Biochemist: The target is a HicB family antitoxin of a type II toxin-antitoxin system from Nitrososphaerota.

Target sequence: MQPSTVSKKTYQVILDKDENGMIFARCDELHANAEGKTEAEAKNNIKEAIELMVDHLNKDKSFSLKFVHKY

Starting nanobody, numbered sequentially: EVQLVESGGGVVQPGGSLRLSCAASGFTLSDYQMYWYRQAAGIERELIARIQDSGSTGYVDSVKGRFTISRDNSENTMYLQMNSLRAEDTGLYYCAKWNEDDDGVIFRIWGQGTLVTVSS

Co-folded model of the target and the binder:
């Protein structure tokens, strides 16, 4: 099989919840962390943190997120 | 269609000021983290400022205290107020956002740029 010459980067994001219901999101590869009162808020906040980190590190032109729930 | 159009660039003397505009269409600007970048000749684009959907702002050290990012949600427009300009601020200035397609692929979109020249 002839693979594409351009690889697509996928960052894994771990979603966890504390005892008060706060959602925490982390991307260990980029050392990015965020939180939210809802899953949607936490997902948006970690996405923005990853966007900034990818830009700051002058990395990937495009990427995708894979969310892994711990709750 | 999502578009970004920068304007307000020009020629100024060192110590001068300029206000750049980034007019957005096809999306609600305040729903997204928005960015200002600049590019000097022969150098890669560099991030200089950002504003989150929350309104929280951030700046790189080289512009902190001199540049202010803001937005006017009623005009769907973001701004960059540049004060105390220096020769090293010369470059093409872009606004940008990360966009996401139907397959979940996140990619940058850019405006065309507006030129700022700081010269004596």
């Amino acid at each position: 099989m002839q693979p594409s010459t351009v690889s697509k980067k996928t960052y894994q994001v771990i979603l966890d919840k504390d005892e008060n219901g706060m959602i925490f999101a982390r991307c260990d590869e980029l050392h990015a962390n965020a939180e939210g009162k809802t899953e949607a808020e936490a997902k948006n906040n970690i996405k923005e943190a990853i966007e900034l980190m990818v830009d700051h590190l002058n990395k990937d032109k495009s990427f995708s997120l894979k969310f892994v729930h711990k709750y | 269609e999502v578009q970004l159009v920068e304007s307000g660039g020009g020629v100024v003397q060192p110590g001068g000021s300029l206000r750049l505009s980034c007019a957005a269409s096809g999306f609600t600007l305040s729903d997204y983290q928005m960015y200002w970048y600049r590019q000097a000749a022969g150098i890669e684009r560099e991030l200089i400022a950002r504003i989150q959907d929350s309104g929280s702002t951030g700046y790189v050290d080289s512009v902190k205290g001199r540049f202010t990012i803001s937005r006017d949600n009623s005009e769907n427009t973001m701004y960059l107020q540049m004060n105390s300009l220096r020769a090293e601020d010369t470059g093409l200035y872009y606004c940008a956002k990360w966009n996401e397609d139907d397959d979940g692929v996140i990619f940058r979109i850019w405006g065309q740029g507006t030129l700022v020249t700081v010269s004596s």

Structural biologist: Every structure and effect discussed here comes from computational prediction rather than measurement.

Biochemist: True or false: tyrosine in place of the binder's Val105, in CDR3, is predicted to favor binding.

Structural biologist: False; predicted binding falls sharply. Valine only grazes target Lys8, Ser62, Phe63 and Ser64. The ring may not fit there, but the mutant yields no reliable structure to check.

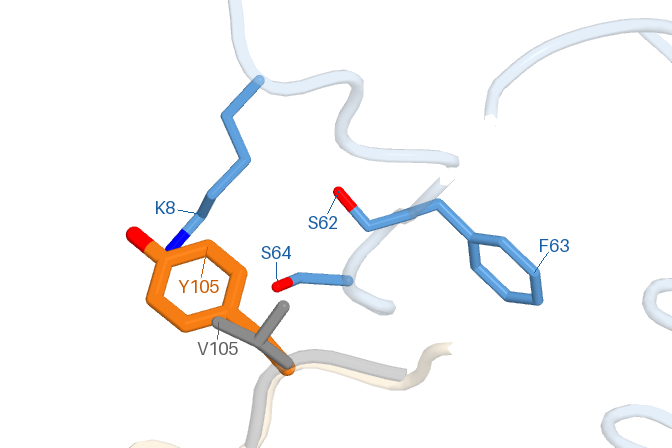
Tyrosine (orange) in place of Val105 (gray), overlaid on the baseline pose beside target Lys8, Ser62, Phe63 and Ser64 (blue). In every panel, a dashed line is a polar contact in that particular model; the description keeps to bonds found in a majority of the models.

Biochemist: Does glutamate in place of Phe107, with histidine in place of Arg108, weaken or strengthen the modelled association?

Structural biologist: Weakens it greatly, leaving the pose uncertain. In the baseline's CDR3, Phe107 brushes target Lys61 and Ser62, while Arg108 forms a salt bridge with target Asp55. Removing that positive charge while adding an acid could hurt, though the substitutions' effects cannot be separated.

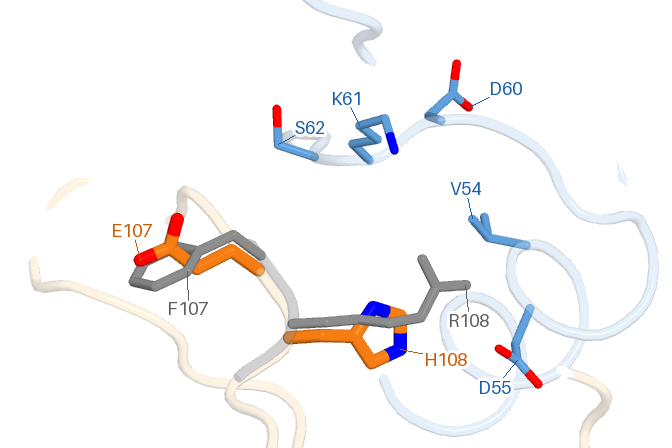
Glutamate and histidine in place of Phe107 and Arg108, overlaid on the baseline pose near target Asp55, Lys61 and Ser62.

Biochemist: What is predicted for phenylalanine in place of Ile106 plus tyrosine in place of Phe107?

Structural biologist: Improvement. Like isoleucine, Phe106 rests against target Lys47, Phe63 and Leu65, with a backbone-to-backbone hydrogen bond to Phe63, and its ring may fill that patch better. Tyr107 remains peripheral. Binder Tyr35 gains a hydrogen bond to target Glu51, while binder Glu100 loses its salt bridge to target Lys47. Both substitutions enter the baseline, with neither credited alone.

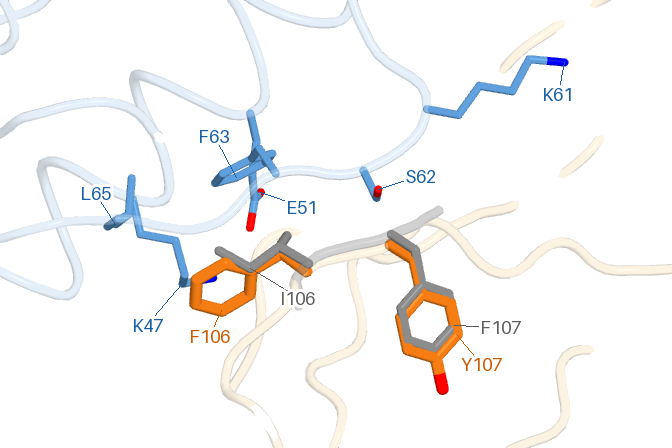
Phenylalanine and tyrosine in place of Ile106 and Phe107, with target Lys47, Lys61, Ser62, Phe63 and Leu65.

Biochemist: Which way does computed affinity move with valine in place of Tyr35 and methionine in place of Trp98?

Structural biologist: Steeply downward. Tyr35, in CDR1, hydrogen-bonds to target Glu51 and lies against it and Leu52; Trp98, in CDR3, covers target Glu51, Val54 and Phe63. The mutant cannot be placed confidently, but losing both rings probably strips packing from this helix.

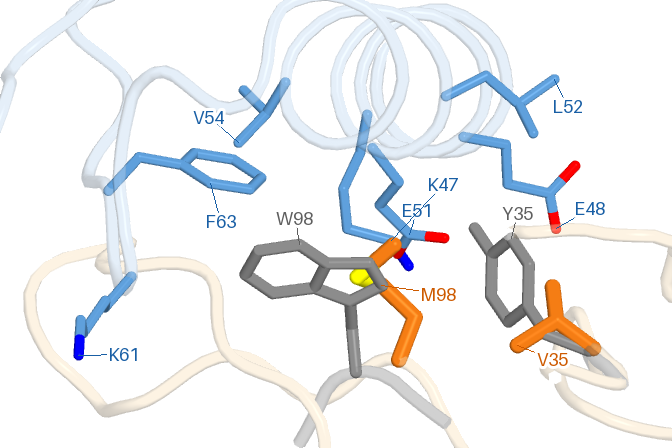
Valine and methionine in place of Tyr35 and Trp98, overlaid on the baseline pose with target Glu51, Leu52, Val54 and Phe63.

Biochemist: Does leucine in place of Phe106 weaken or strengthen predicted binding?

Structural biologist: Weakens it. Leucine keeps the backbone hydrogen bond and the packing against target Lys47 and Phe63, but loses Leu65. That suggests the ring's reach matters, and Phe106 stays.

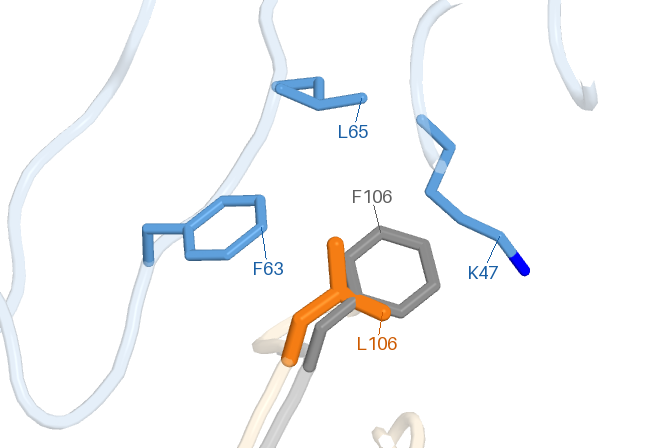
Leucine in place of Phe106, with target Lys47, Phe63 and Leu65.

Biochemist: True or false: alanine in place of Gly104, in CDR3, is expected to favor binding.

Structural biologist: False; the prediction is far worse, with no dependable pose. Glycine only skims target Phe63 and Ser64, so contacts don't explain it. Perhaps the loop needs a backbone shape that glycine adopts most easily.

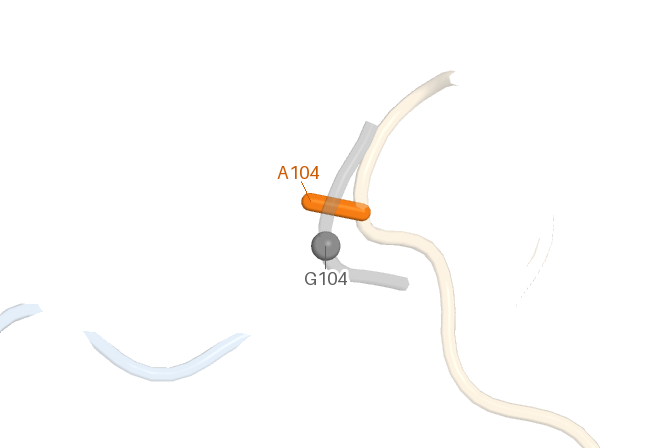
Alanine in place of Gly104, overlaid on the baseline pose.

Biochemist: Does serine in place of Gln52, in CDR2, weaken or strengthen the modelled association?

Structural biologist: Strengthens it, and serine joins the baseline. Glutamine's hydrogen bond to target Glu48 gives way to a faint contact, while binder Gln33 gains a backbone hydrogen bond to that glutamate. The benefit may therefore be indirect.

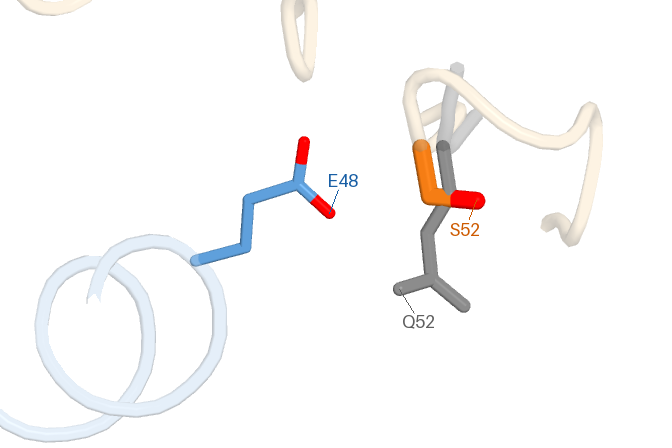
Serine in place of Gln52, with target Glu48.

Biochemist: Give me a verdict on the predicted effect of serine in place of Tyr107.

Structural biologist: Decline. Tyrosine lightly touches target Met1, Gln2, Lys61 and Ser62; serine reaches only the latter pair. The backbone bond from binder Gln33 to target Glu48 also disappears. Either loss might contribute.

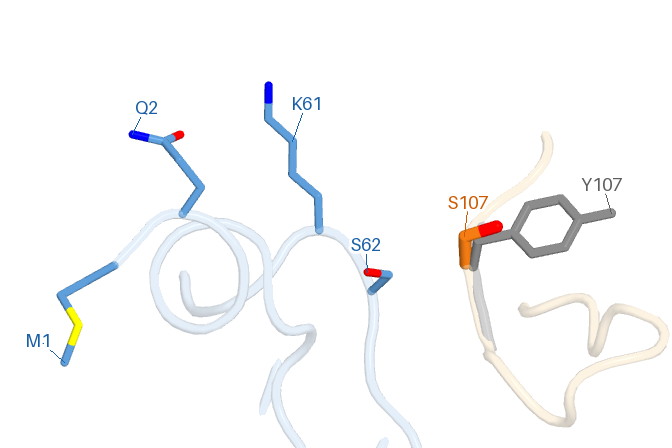
Serine in place of Tyr107, with target Met1, Gln2, Lys61 and Ser62.

Biochemist: Where does computed affinity go with tryptophan in place of Asp53, in CDR2?

Structural biologist: Upward. Aspartate hydrogen-bonds to target Asn44 but puts a negative charge near target Glu48. Tryptophan spreads over the target's helical Glu41, Asn44 and Glu48, hydrogen-bonding to Asn45 and, through its backbone, to Glu48. Less repulsion and broader packing plausibly both help. This mutant becomes the baseline.

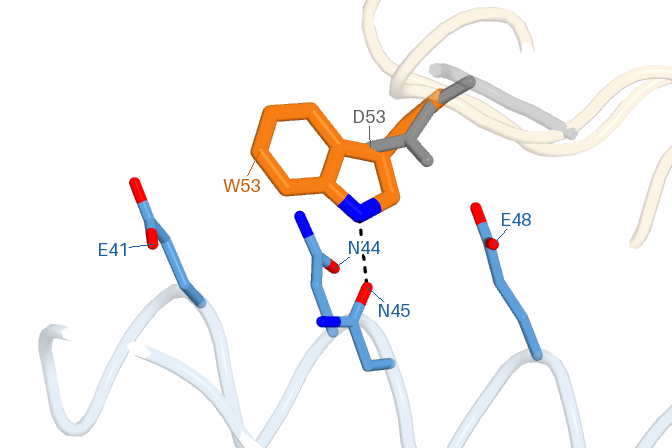
Tryptophan in place of Asp53, with target Glu41, Asn44, Asn45 and Glu48.

Biochemist: Does tyrosine in place of Asp101, in CDR3, weaken or strengthen predicted binding?

Structural biologist: Neither; it's steady. Aspartate has no consistent partner, whereas tyrosine leans on target Met1 and Pro3. Packing against a possibly mobile chain end may be worth little. Asp101 stays.

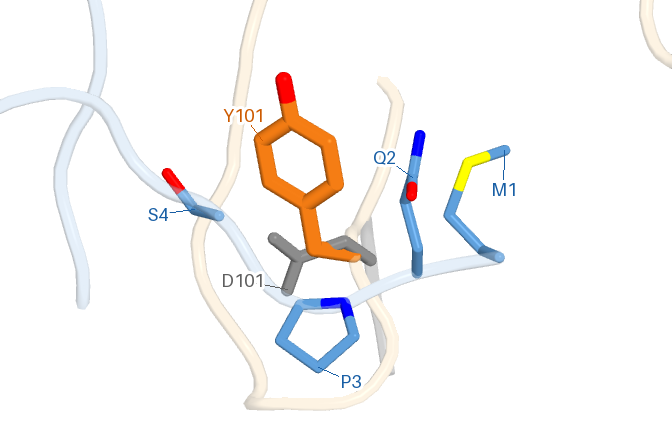
Tyrosine in place of Asp101, with target Met1, Gln2, Pro3 and Ser4.

Biochemist: True or false: tryptophan in place of Tyr35 is predicted to favor binding.

Structural biologist: False; modelled binding is about the same. Tyrosine's hydrogen bond to target Glu51 is exchanged for packing against target Glu51, Leu52 and Asp55. The trade appears even, and the baseline keeps tyrosine.

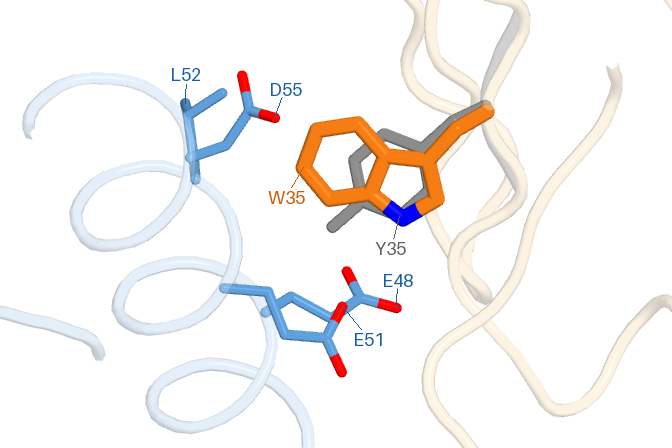
Tryptophan in place of Tyr35, with target Glu51, Leu52 and Asp55.

Biochemist: Does isoleucine in place of Val105 weaken or strengthen the computed association?

Structural biologist: It does neither. Both branched side chains sit against target Lys8, and the extra carbon seems to add nothing, so valine remains.

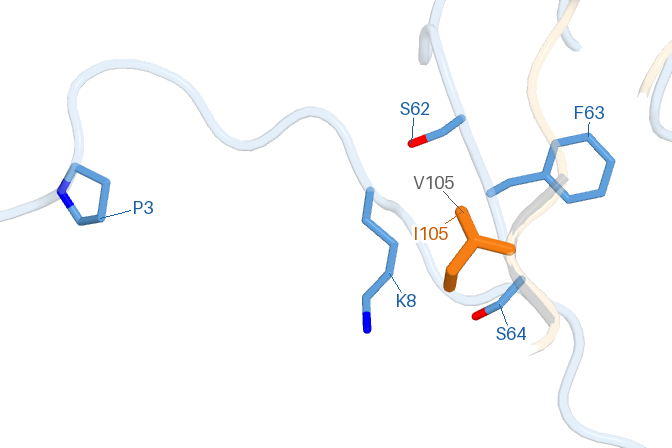
Isoleucine in place of Val105, with target Pro3, Lys8 and Ser64.

Biochemist: What is the expected consequence of arginine in place of Ser52?

Structural biologist: None. Where serine scarcely meets target Glu48, arginine lies against it and forms a salt bridge. However, binder Gln33 loses its backbone bond to that glutamate, perhaps cancelling the gain. Serine is retained.

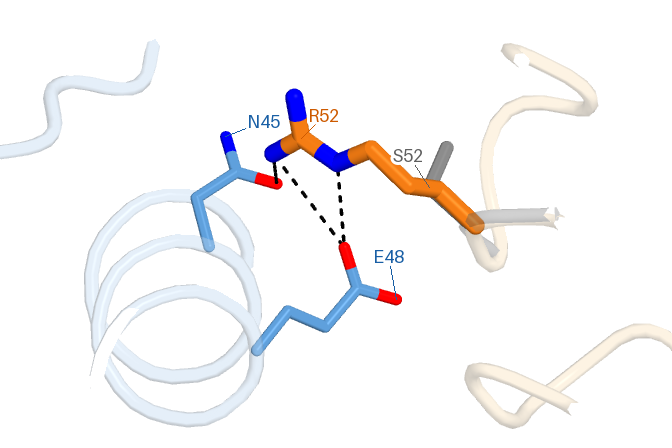
Arginine in place of Ser52, with target Asn45 and Glu48.

Biochemist: Which way does predicted affinity move with leucine in place of Gly104?

Structural biologist: Downward. Both residues just brush target Phe63 and Ser64, so the contacts offer no reason. Since the smaller alanine suffers a larger drop, backbone preference seems likelier than bulk alone.

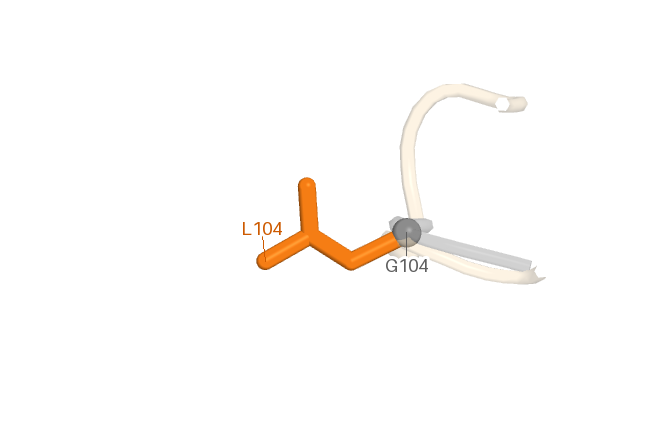
Leucine in place of Gly104.

Biochemist: Does lysine in place of Ser52, with methionine in place of Asp101, weaken or strengthen modelled binding?

Structural biologist: Weakens it. Lysine contacts target Glu48 more fully than serine but forms no salt bridge, and methionine, like aspartate, finds no stable partner. Binder Gln33 and Tyr107 even gain packing against target Leu52 and Ser62, respectively. The decline is unexplained, and neither substitution can be singled out.

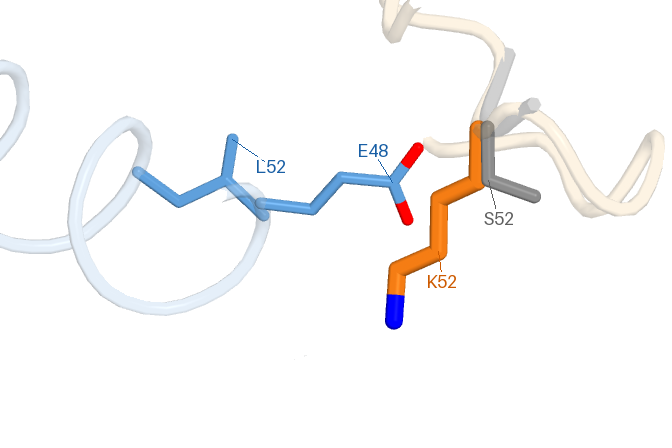
Lysine in place of Ser52, with target Glu48 and Leu52.

Biochemist: True or false: glutamine in place of Val105 is expected to favor binding.

Structural biologist: False; the prediction hardly moves, so valine stays. Glutamine preserves the packing against target Lys8 and adds a hydrogen bond to target Ser64, which may merely replace one to water.

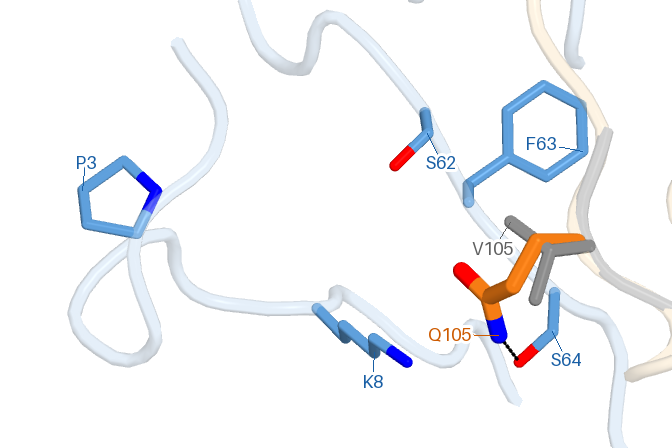
Glutamine in place of Val105, with target Lys8, Ser62, Phe63 and Ser64.

Biochemist: Which design comes out best overall?

Structural biologist: The one combining Ser52, Trp53, Phe106 and Tyr107. It is predicted to bind far better than the start, with a confidently modelled interface.

Its sequence: EVQLVESGGGVVQPGGSLRLSCAASGFTLSDYQMYWYRQAAGIERELIARISWSGSTGYVDSVKGRFTISRDNSENTMYLQMNSLRAEDTGLYYCAKWNEDDDGVFYRIWGQGTLVTVSS

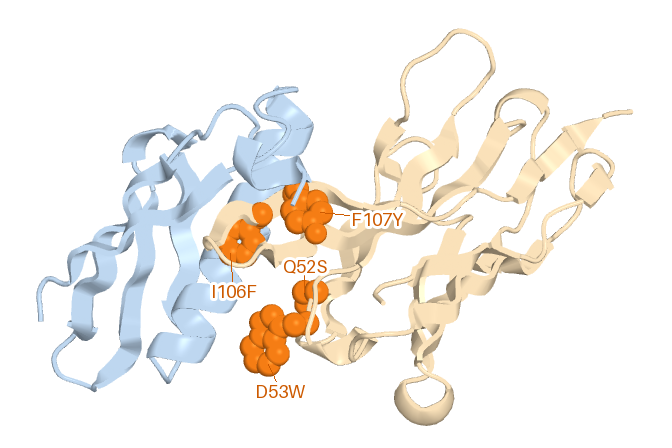
The whole complex, target pale blue and binder pale orange, with side chains that differ from the start as orange spheres.

Biochemist: So what does this target want from a binder?

Structural biologist: The predictions favor aromatic packing and hydrogen-bond donors along its acidic helix. Binder Trp53 covers target Glu41, Asn44 and Glu48; binder Gln33 and Tyr35 bond to target Glu51; and binder Tyr37 and a positive Arg108 engage target Asp55. Binder Trp98 and Phe106 supply large hydrophobic rings around target Phe63.

Elsewhere on the binder, they favor glycine at 104, tyrosine over serine at 107, and serine at 52, where arginine does about as well. Position 35 tolerates tryptophan, and 105 accepts valine, isoleucine or glutamine. They argue against aspartate at 53, tyrosine at 105, leucine at 106, removing the rings at 35 and 98 together, and pairing an acid at 107 with the loss of Arg108.